Designing a nanobody against a YciI family protein

The starting design is a nanobody (VHH) that sits against a YciI family protein from Oligoflexus, holding on almost entirely through its CDR3 loop. All structures and effects on binding here come from computed models of the complex, not from measurements.

Target sequence: MKLYIYDLALRPDYHDVSTWDDKVQEVFAQHGEFLNRAVQHGRVMFVGRTDTQPQDNYGLVVFEADNQADAEEFMNQDPAIARGVMMGRAFPFKILRVTDQARKWQAW

Starting nanobody: QVQLVESGGGLVQAGGSLKVSCAASGRTISTYVMAWFRQAPGKEREFVSGIKPDGSTEYADSVKGRFTISRDNTKNTVSLQMDSLKPEDTAVYYCAAVRPTWWLGLRPGDMKYWGQGTQVTVSS

The predicted pose of the binder on its target:
Amino acid sequence: MKLYIYDLALRPDYHDVSTWDDKVQEVFAQHGEFLNRAVQHGRVMFVGRTDTQPQDNYGLVVFEADNQADAEEFMNQDPAIARGVMMGRAFPFKILRVTDQARKWQAW
Amino acid sequence: QVQLVESGGGLVQAGGSLKVSCAASGRTISTYVMAWFRQAPGKEREFVSGIKPDGSTEYADSVKGRFTISRDNTKNTVSLQMDSLKPEDTAVYYCAAVRPTWWLGLRPGDMKYWGQGTQVTVSS
Repeated sequence: MKLYIYDLALRPDYHDVSTWDDKVQEVFAQHGEFLNRAVQHGRVMFVGRTDTQPQDNYGLVVFEADNQADAEEFMNQDPAIARGVMMGRAFPFKILRVTDQARKWQAW
Repeated sequence: QVQLVESGGGLVQAGGSLKVSCAASGRTISTYVMAWFRQAPGKEREFVSGIKPDGSTEYADSVKGRFTISRDNTKNTVSLQMDSLKPEDTAVYYCAAVRPTWWLGLRPGDMKYWGQGTQVTVSS
């Protein structure tokens, strides 16, 4: 197992939240459930996003995978990517530093 | 397909209180993020307060301690109690809703459904 990261951004067709129908809203719910379960199982180390307008936001998912192909397979299981609402790219990743203080900023 | 209708706006003296309400129809709002925004003449629409399905709340700094958001899932309503009103609170108040997602925050662009607004005027 090695560390990987994938980024996330909304595809252009989904930049205007007012146009999201029930199917799109359900995809976002499934996306949250997917990531939450992966965190609970220890596969994902960190999930975060920028906190700006939806069209300008990007997300970051740090996770374990055996190799690049496994990393891309995991990323493509994300419902937001699988259902074509978001796009992402997976890369090898290294944690260079982390502080015990970071946990106090986690939203539970 | 959620319709939102605000009510309870009006004229009030500075230092007074007013309660605005938002009635939702089409769907239950128990699983929605509900929020109040306001827009004064010549200004951009701004966030005032929000409430999540789990009951947690957020407030703009300018209204903290003076405004209280609440939700009544039985009546399918959300309300904003506004105390210690100032002339600067004068605006059209809008109710808004969106299903919660990790991707969205509490900006106007994050909201799916909007009401038509209710005018609140605070006189000196």

Numbering runs sequentially along each chain, with no antibody scheme, and residues belong to the nanobody unless marked as the target's. In CDR3, W103 nestles among target residues including L8, L10, F28 and M86, flanked by the hydrophobic W102 and L104. R107 forms a salt bridge with target D51, and R27 in CDR1 forms another with target D22.

What does R99L/M111H, in CDR3, do to the starting design? Predicted affinity falls. L99 lies against target Q25 as the arginine does, and position 111 still only grazes target V17. Although K112 gains contact with target Q25, removing a positive charge near the acidic target E26 may be costly.

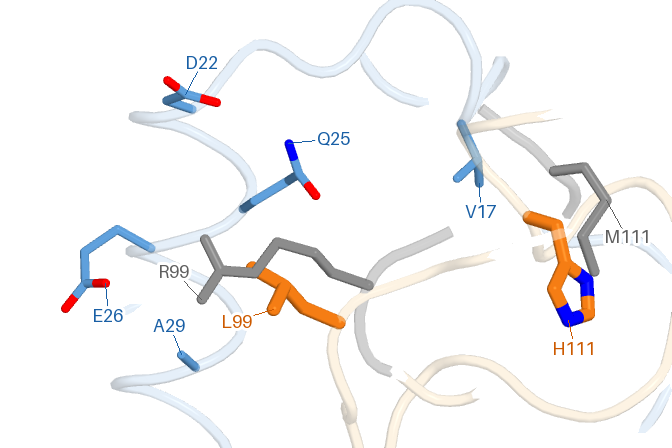
R99L/M111H near target V17, Q25 and E26, with old side chains gray, new ones orange and target residues blue. Dashes in these pictures mark polar contacts in a single prediction; the text counts only contacts that most of the models share.

How does D110Y, also in CDR3, fare? It ranks lower. The aspartate rests against target P54, whereas the tyrosine variant cannot be placed reliably. A bulky, neutral ring may be a poor substitute for a small acid here.

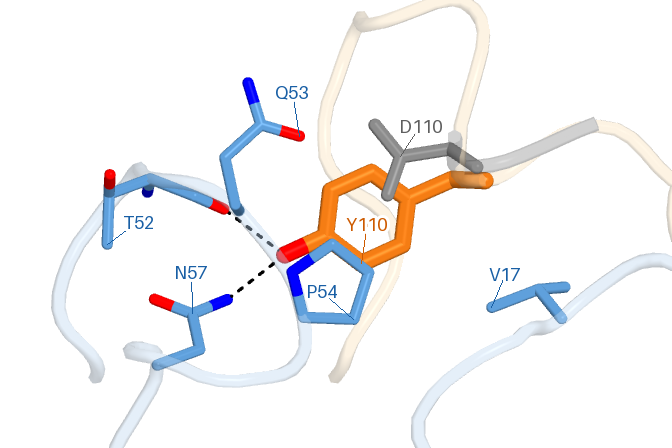
D110Y with target V17, Q53 and P54.

What follows from L104D/K112N? A large loss is predicted, with no dependable binding arrangement. L104 ordinarily touches target V17, W20 and P54, while K112 hydrogen-bonds to the backbone of target S18 and W20. Aspartate would bring charge into a nonpolar patch, and asparagine may be too short to reach those backbone groups.

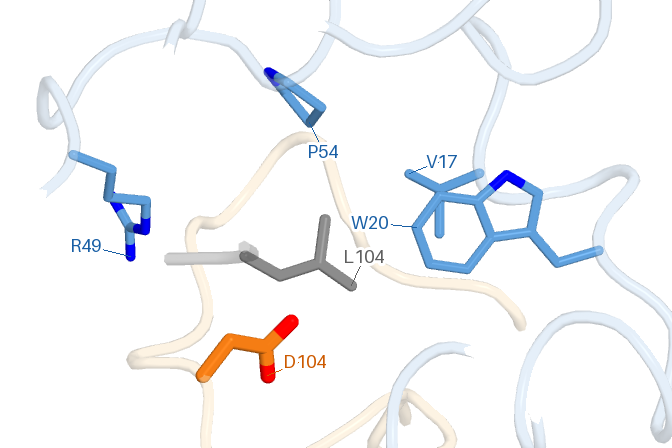
L104D laid onto the earlier design's pose, with target V17, W20, R49 and P54.

Where does the CDR3 pair V98N/T101S rank? It ranks higher and becomes the working design. V98 has no lasting target contact, but the amide of N98 hydrogen-bonds to target Q25. Position 101 skims target F28 either way, and K112 loses its packing against target S18. The new bond is a plausible cause, though neither change is tested alone.

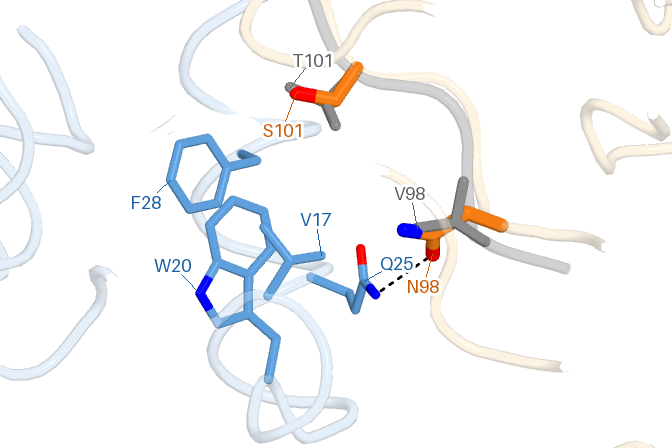
V98N/T101S with target W20, Q25 and F28.

What happens with G105E/D110F? Predicted affinity falls sharply. G105 lies just within reach of target R49 and D110 meets target P54, but the variant's position is uncertain. Both replacements add bulk, and losing glycine may also restrict the loop's shape.

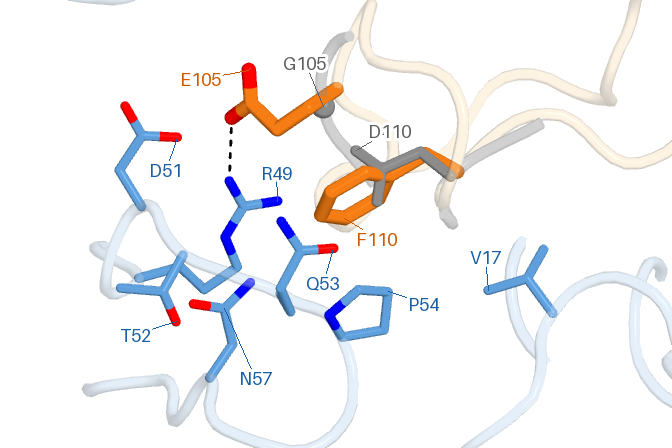
G105E/D110F with target R49, D51 and P54.

How does S101H compare with the working design? It is expected to be a weaker binder. Histidine presses on target F28, which serine only brushes, and P100 gains contact with target W108. However, W103 and L104 both lose hold of target P54, suggesting that the larger ring displaces its neighbours.

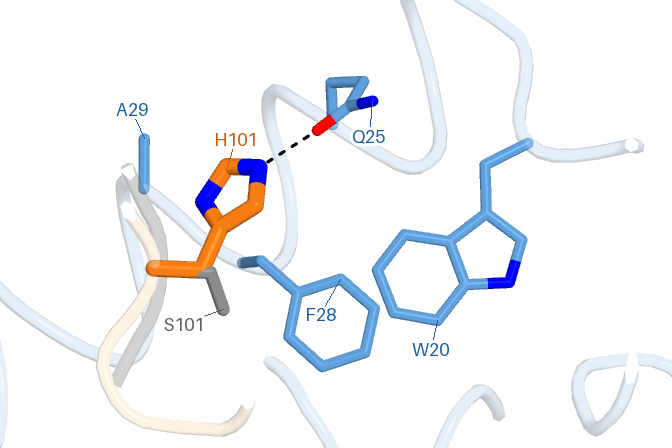
S101H with target Q25, F28 and A29.

What is the effect of G109S, further along CDR3? It is predicted to be advantageous and is carried forward. Glycine has only glancing contacts, while the serine hydrogen-bonds to target Q53. K112 also regains packing against target S18, although L106 loses it with target W108. A small polar side chain appears to suit this spot.

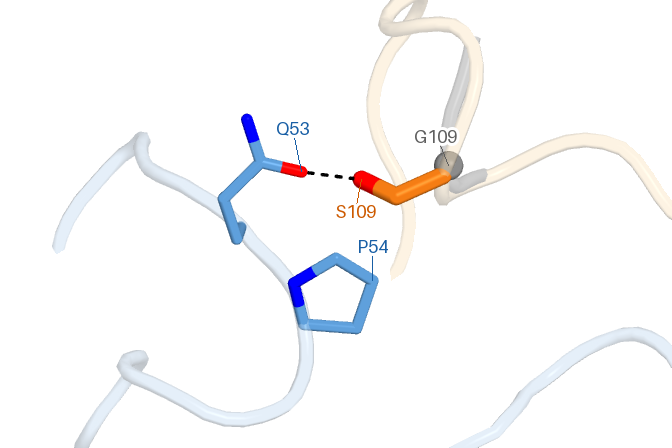
G109S with target Q53 and P54.

What comes of W102Q/W103E/K112S? This step is predicted to be severely damaging and yields no trustworthy complex. It removes the rings that cover target L35 and V47 and fill the pocket around target L10 and F28, along with the lysine that reaches the target backbone. Polar replacements probably match those hydrophobic surfaces badly.

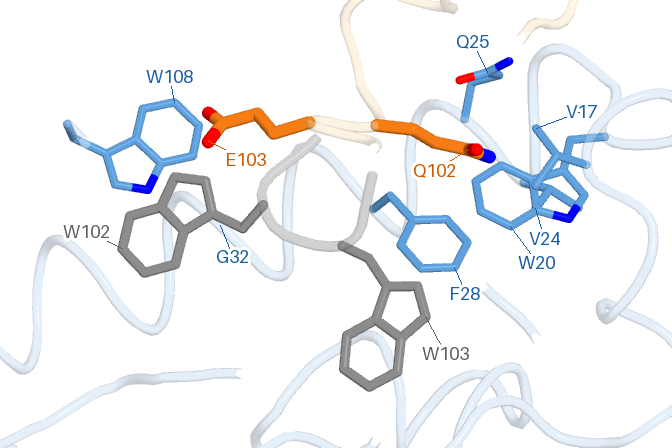
W102Q/W103E laid onto the earlier design's pose, with target W20, F28, G32 and W108.

How does S56I/W102I turn out? It is predicted to be tolerated, ranking about level, and the working design stays as it is. Position 56, in CDR2, makes no persistent contact in either form. I102 keeps target G32 and W108, adds target H31 and gives up target L35, N36 and V47, while R99 loses its salt bridge to target E26. A smaller hydrophobic residue seems sufficient at 102.

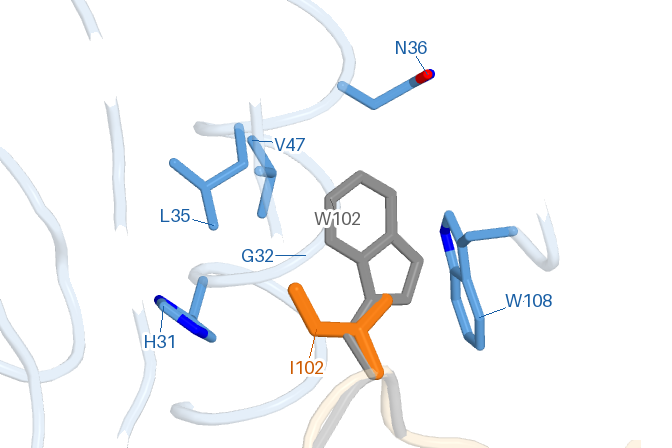
W102I with target H31, G32, L35 and V47.

What does N98F/W103I bring? It brings a predicted loss. F98 lacks the hydrogen bond to target Q25. I103 still reaches target L10, F28 and M86, but no longer target L8 or the stretch from N57 to G59. Isoleucine probably underfills the pocket, and new contacts elsewhere with target W108 do not appear to compensate.

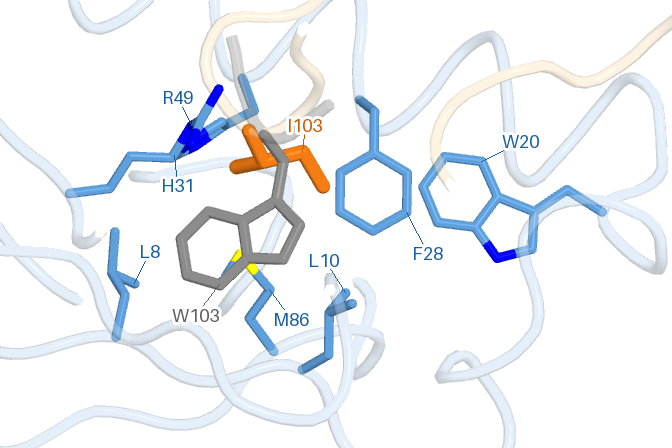
W103I with target L8, L10, F28 and M86.

Which way does W102Q/S109K move predicted affinity? It falls. Q102 keeps the backbone hydrogen bond to target R49 but none of tryptophan's packing, and K109 forfeits the bond to target Q53. W103 also loses contact with target P54. The contrast with isoleucine suggests that 102 needs nonpolar surface, although the lysine may share the blame.

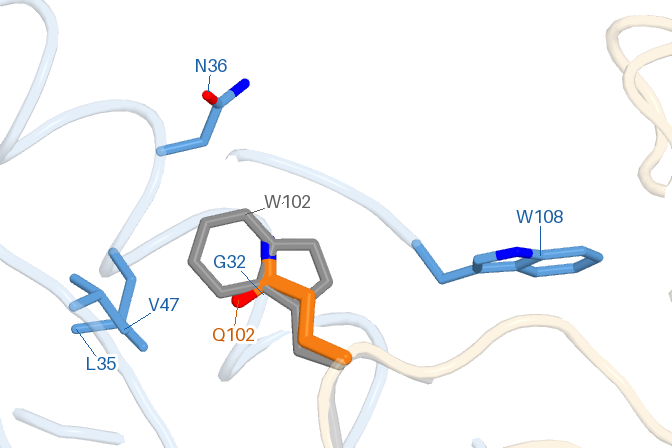
W102Q with target G32, L35, N36 and V47.

What is the result of P100S/W102I/R107S? The result is a predicted gain, and all three changes are kept. Isoleucine fits against H31, G32 and L35 on a target helix and V47 on a target strand, giving up tryptophan's contacts with target N36, R49 and W108. S107 replaces the salt bridge to target D51 with a hydrogen bond, and S100, unlike proline, just reaches target A29.

Elsewhere, S101 settles against target F28, and K52 and L106 engage target W108, while N98 loses its bond to target Q25. Removing proline may let the loop reseat itself, but no single change can be credited.

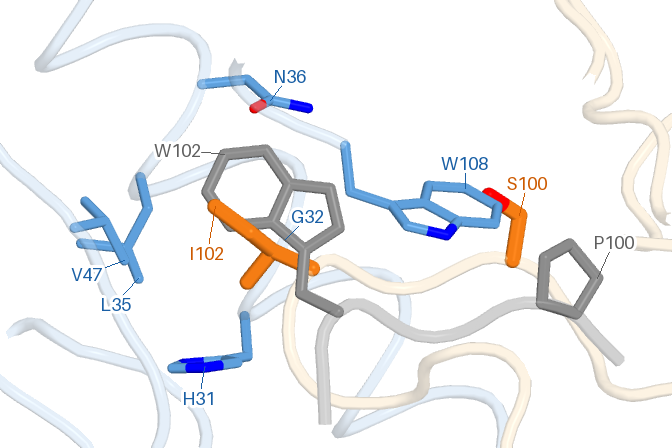
P100S/W102I with target H31, G32, L35 and V47.

How does S56I/M111F, spanning CDR2 and CDR3, compare? It is expected to be a stronger binder and becomes the working design. I56 gains a faint contact with target W108, and F111 grazes target V17 just as methionine does. These contacts do not explain the gain.

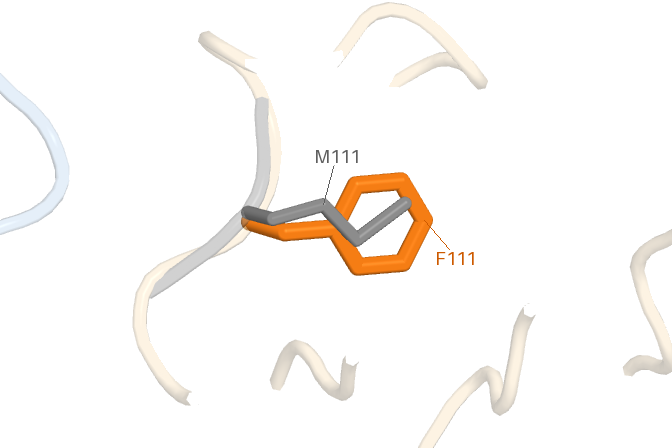
M111F, with no target residue close enough to be drawn.

What happens when I51V/D110T is introduced? The design ranks far lower and has no reliable placement. I51, in CDR2, hardly meets target W108, but D110 by now forms a salt bridge with target R49, despite lying near the like-charged target D51. Neutral threonine cannot preserve that pairing, which may account for the loss.

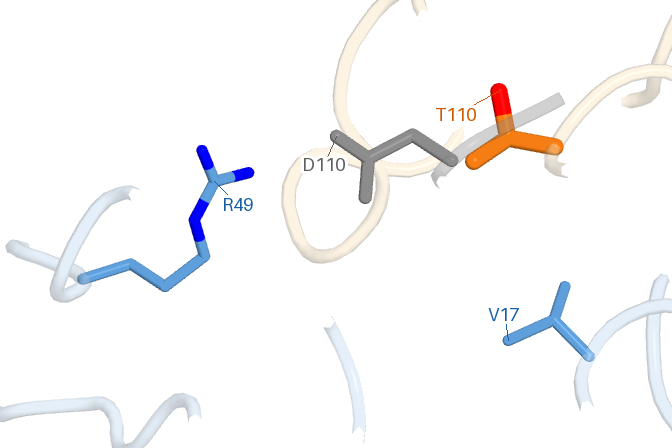
D110T with target V17 and R49.

Where does R27Q/S101V leave predicted affinity? It drops steeply. Q27 loses the CDR1 salt bridge to target D22. Valine lies against target F28 and A29, but serine's hydrogen bond to the backbone of target F28 is gone, as is the bond from K112 to target S18. Added nonpolar contact seems a poor exchange for these polar links.

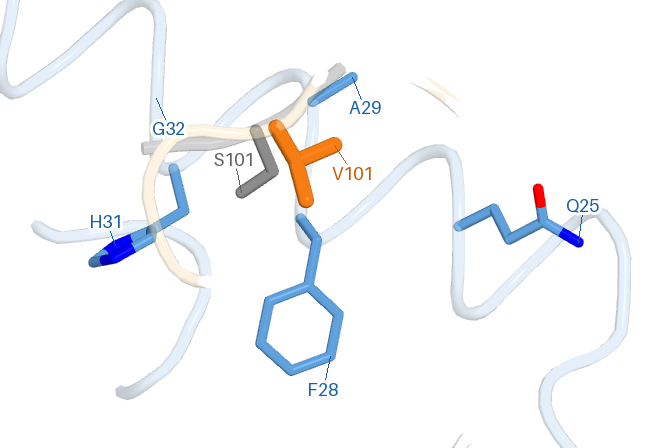
S101V with target F28, A29 and G32.

What do the CDR3 changes R99K/L106I/Y113F do? They are predicted to be highly damaging. K99 retains the salt bridge to target E26, and I106 still meets target W108. Target Q25, however, loses both the arginine's packing and the tyrosine's hydrogen bond, since phenylalanine has no hydroxyl. That may contribute, though the contacts only partly explain so large a loss.

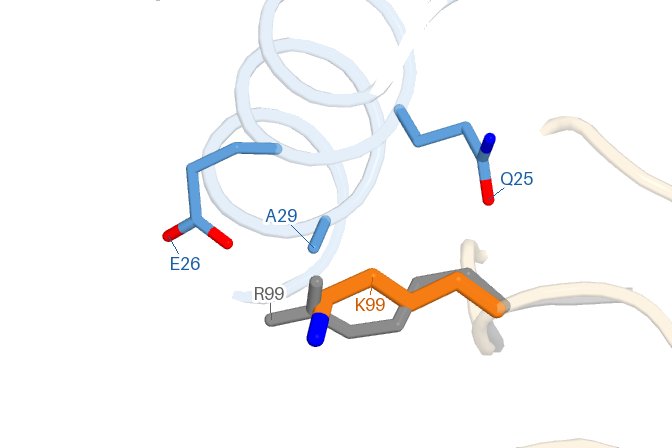
R99K with target Q25, E26 and A29.

How does S101T/L106K fare? It is expected to be a much weaker binder, with no convincing fit to the target. In the working design, S101 bonds to the backbone of target F28 and L106 leans on target W108. Threonine is accommodated at 101 in the starting design, so exchanging leucine for a charged side chain is the likelier problem, though this is not isolated.

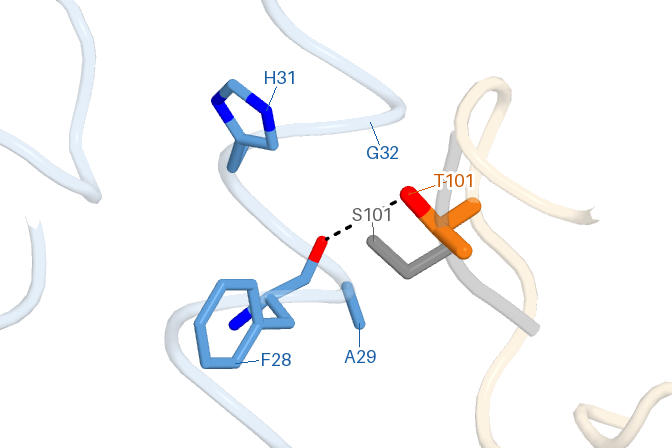
S101T with target F28, A29, H31 and G32.

What is the outcome of L104S/L106F? A large loss is predicted, and the variant's binding position is unresolved. Each leucine normally lies against a tryptophan, L104 against target W20 and L106 against target W108. Serine offers little hydrophobic surface, and phenylalanine may have an unsuitable shape.

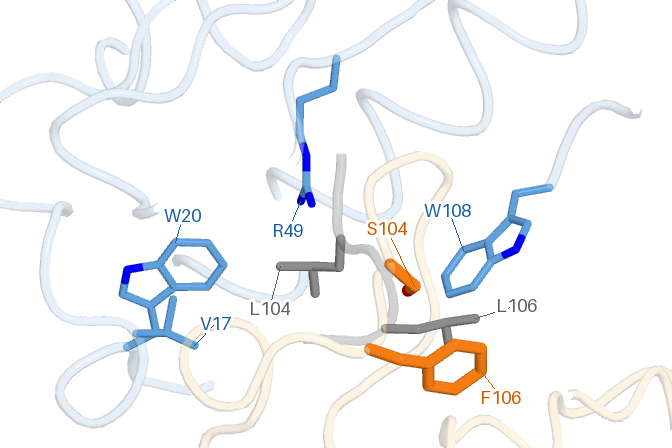
L104S/L106F with target V17, W20 and W108.

Where does S100E/W103F/D110S rank? It ranks far lower. E100, like serine, scarcely reaches the target. F103 keeps target L10, N57 and M86 but stops packing against target F28, R49, Y58 and G59, while S110 loses the salt bridge to target R49. The hydrogen bonds from S101 and S107 also disappear. A less filled pocket and a missing charge pair probably both matter.

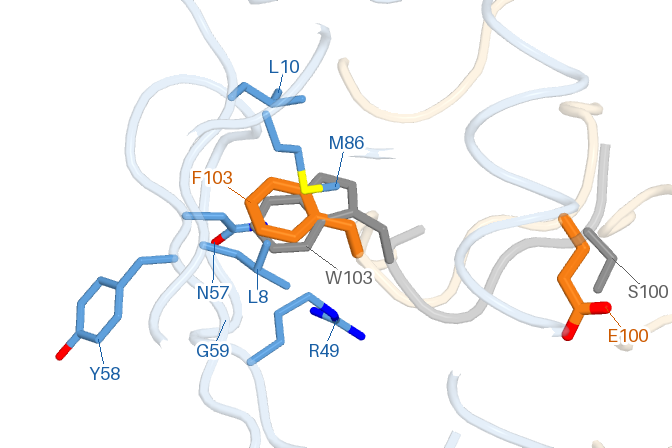
S100E/W103F with target L10, R49, N57 and M86.

The best design overall carries S56I/V98N/P100S/T101S/W102I/R107S/G109S/M111F. It ranks far higher than the start, and its interface is predicted with confidence.

Final nanobody: QVQLVESGGGLVQAGGSLKVSCAASGRTISTYVMAWFRQAPGKEREFVSGIKPDGITEYADSVKGRFTISRDNTKNTVSLQMDSLKPEDTAVYYCAANRSSIWLGLSPSDFKYWGQGTQVTVSS

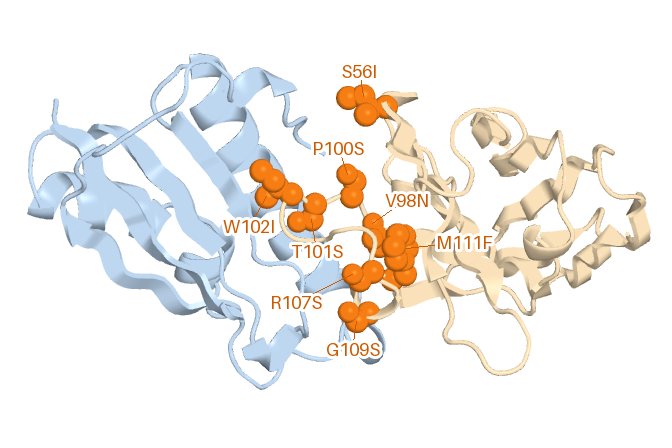
The whole final complex, with the target pale blue, the binder pale orange and side chains that differ from the start as orange spheres.

For this target, the predictions favor a hydrophobic CDR3 centre: tryptophan at 103 in the pocket lined by target L10, F28 and M86, isoleucine or tryptophan at 102, and leucines at 104 and 106 against target W20 and W108. Around it, they favor charge pairs from R27, R99 and D110 to target D22, E26 and R49 respectively, small serines at 101, 107 and 109, and hydrogen bonds from K112 and Y113. They disfavor polar or charged residues in the centre, smaller side chains at 103, added bulk at 101 and loss of the aspartate at 110. Because most changes are tested in groups, these preferences are firmer as a pattern than at any single position.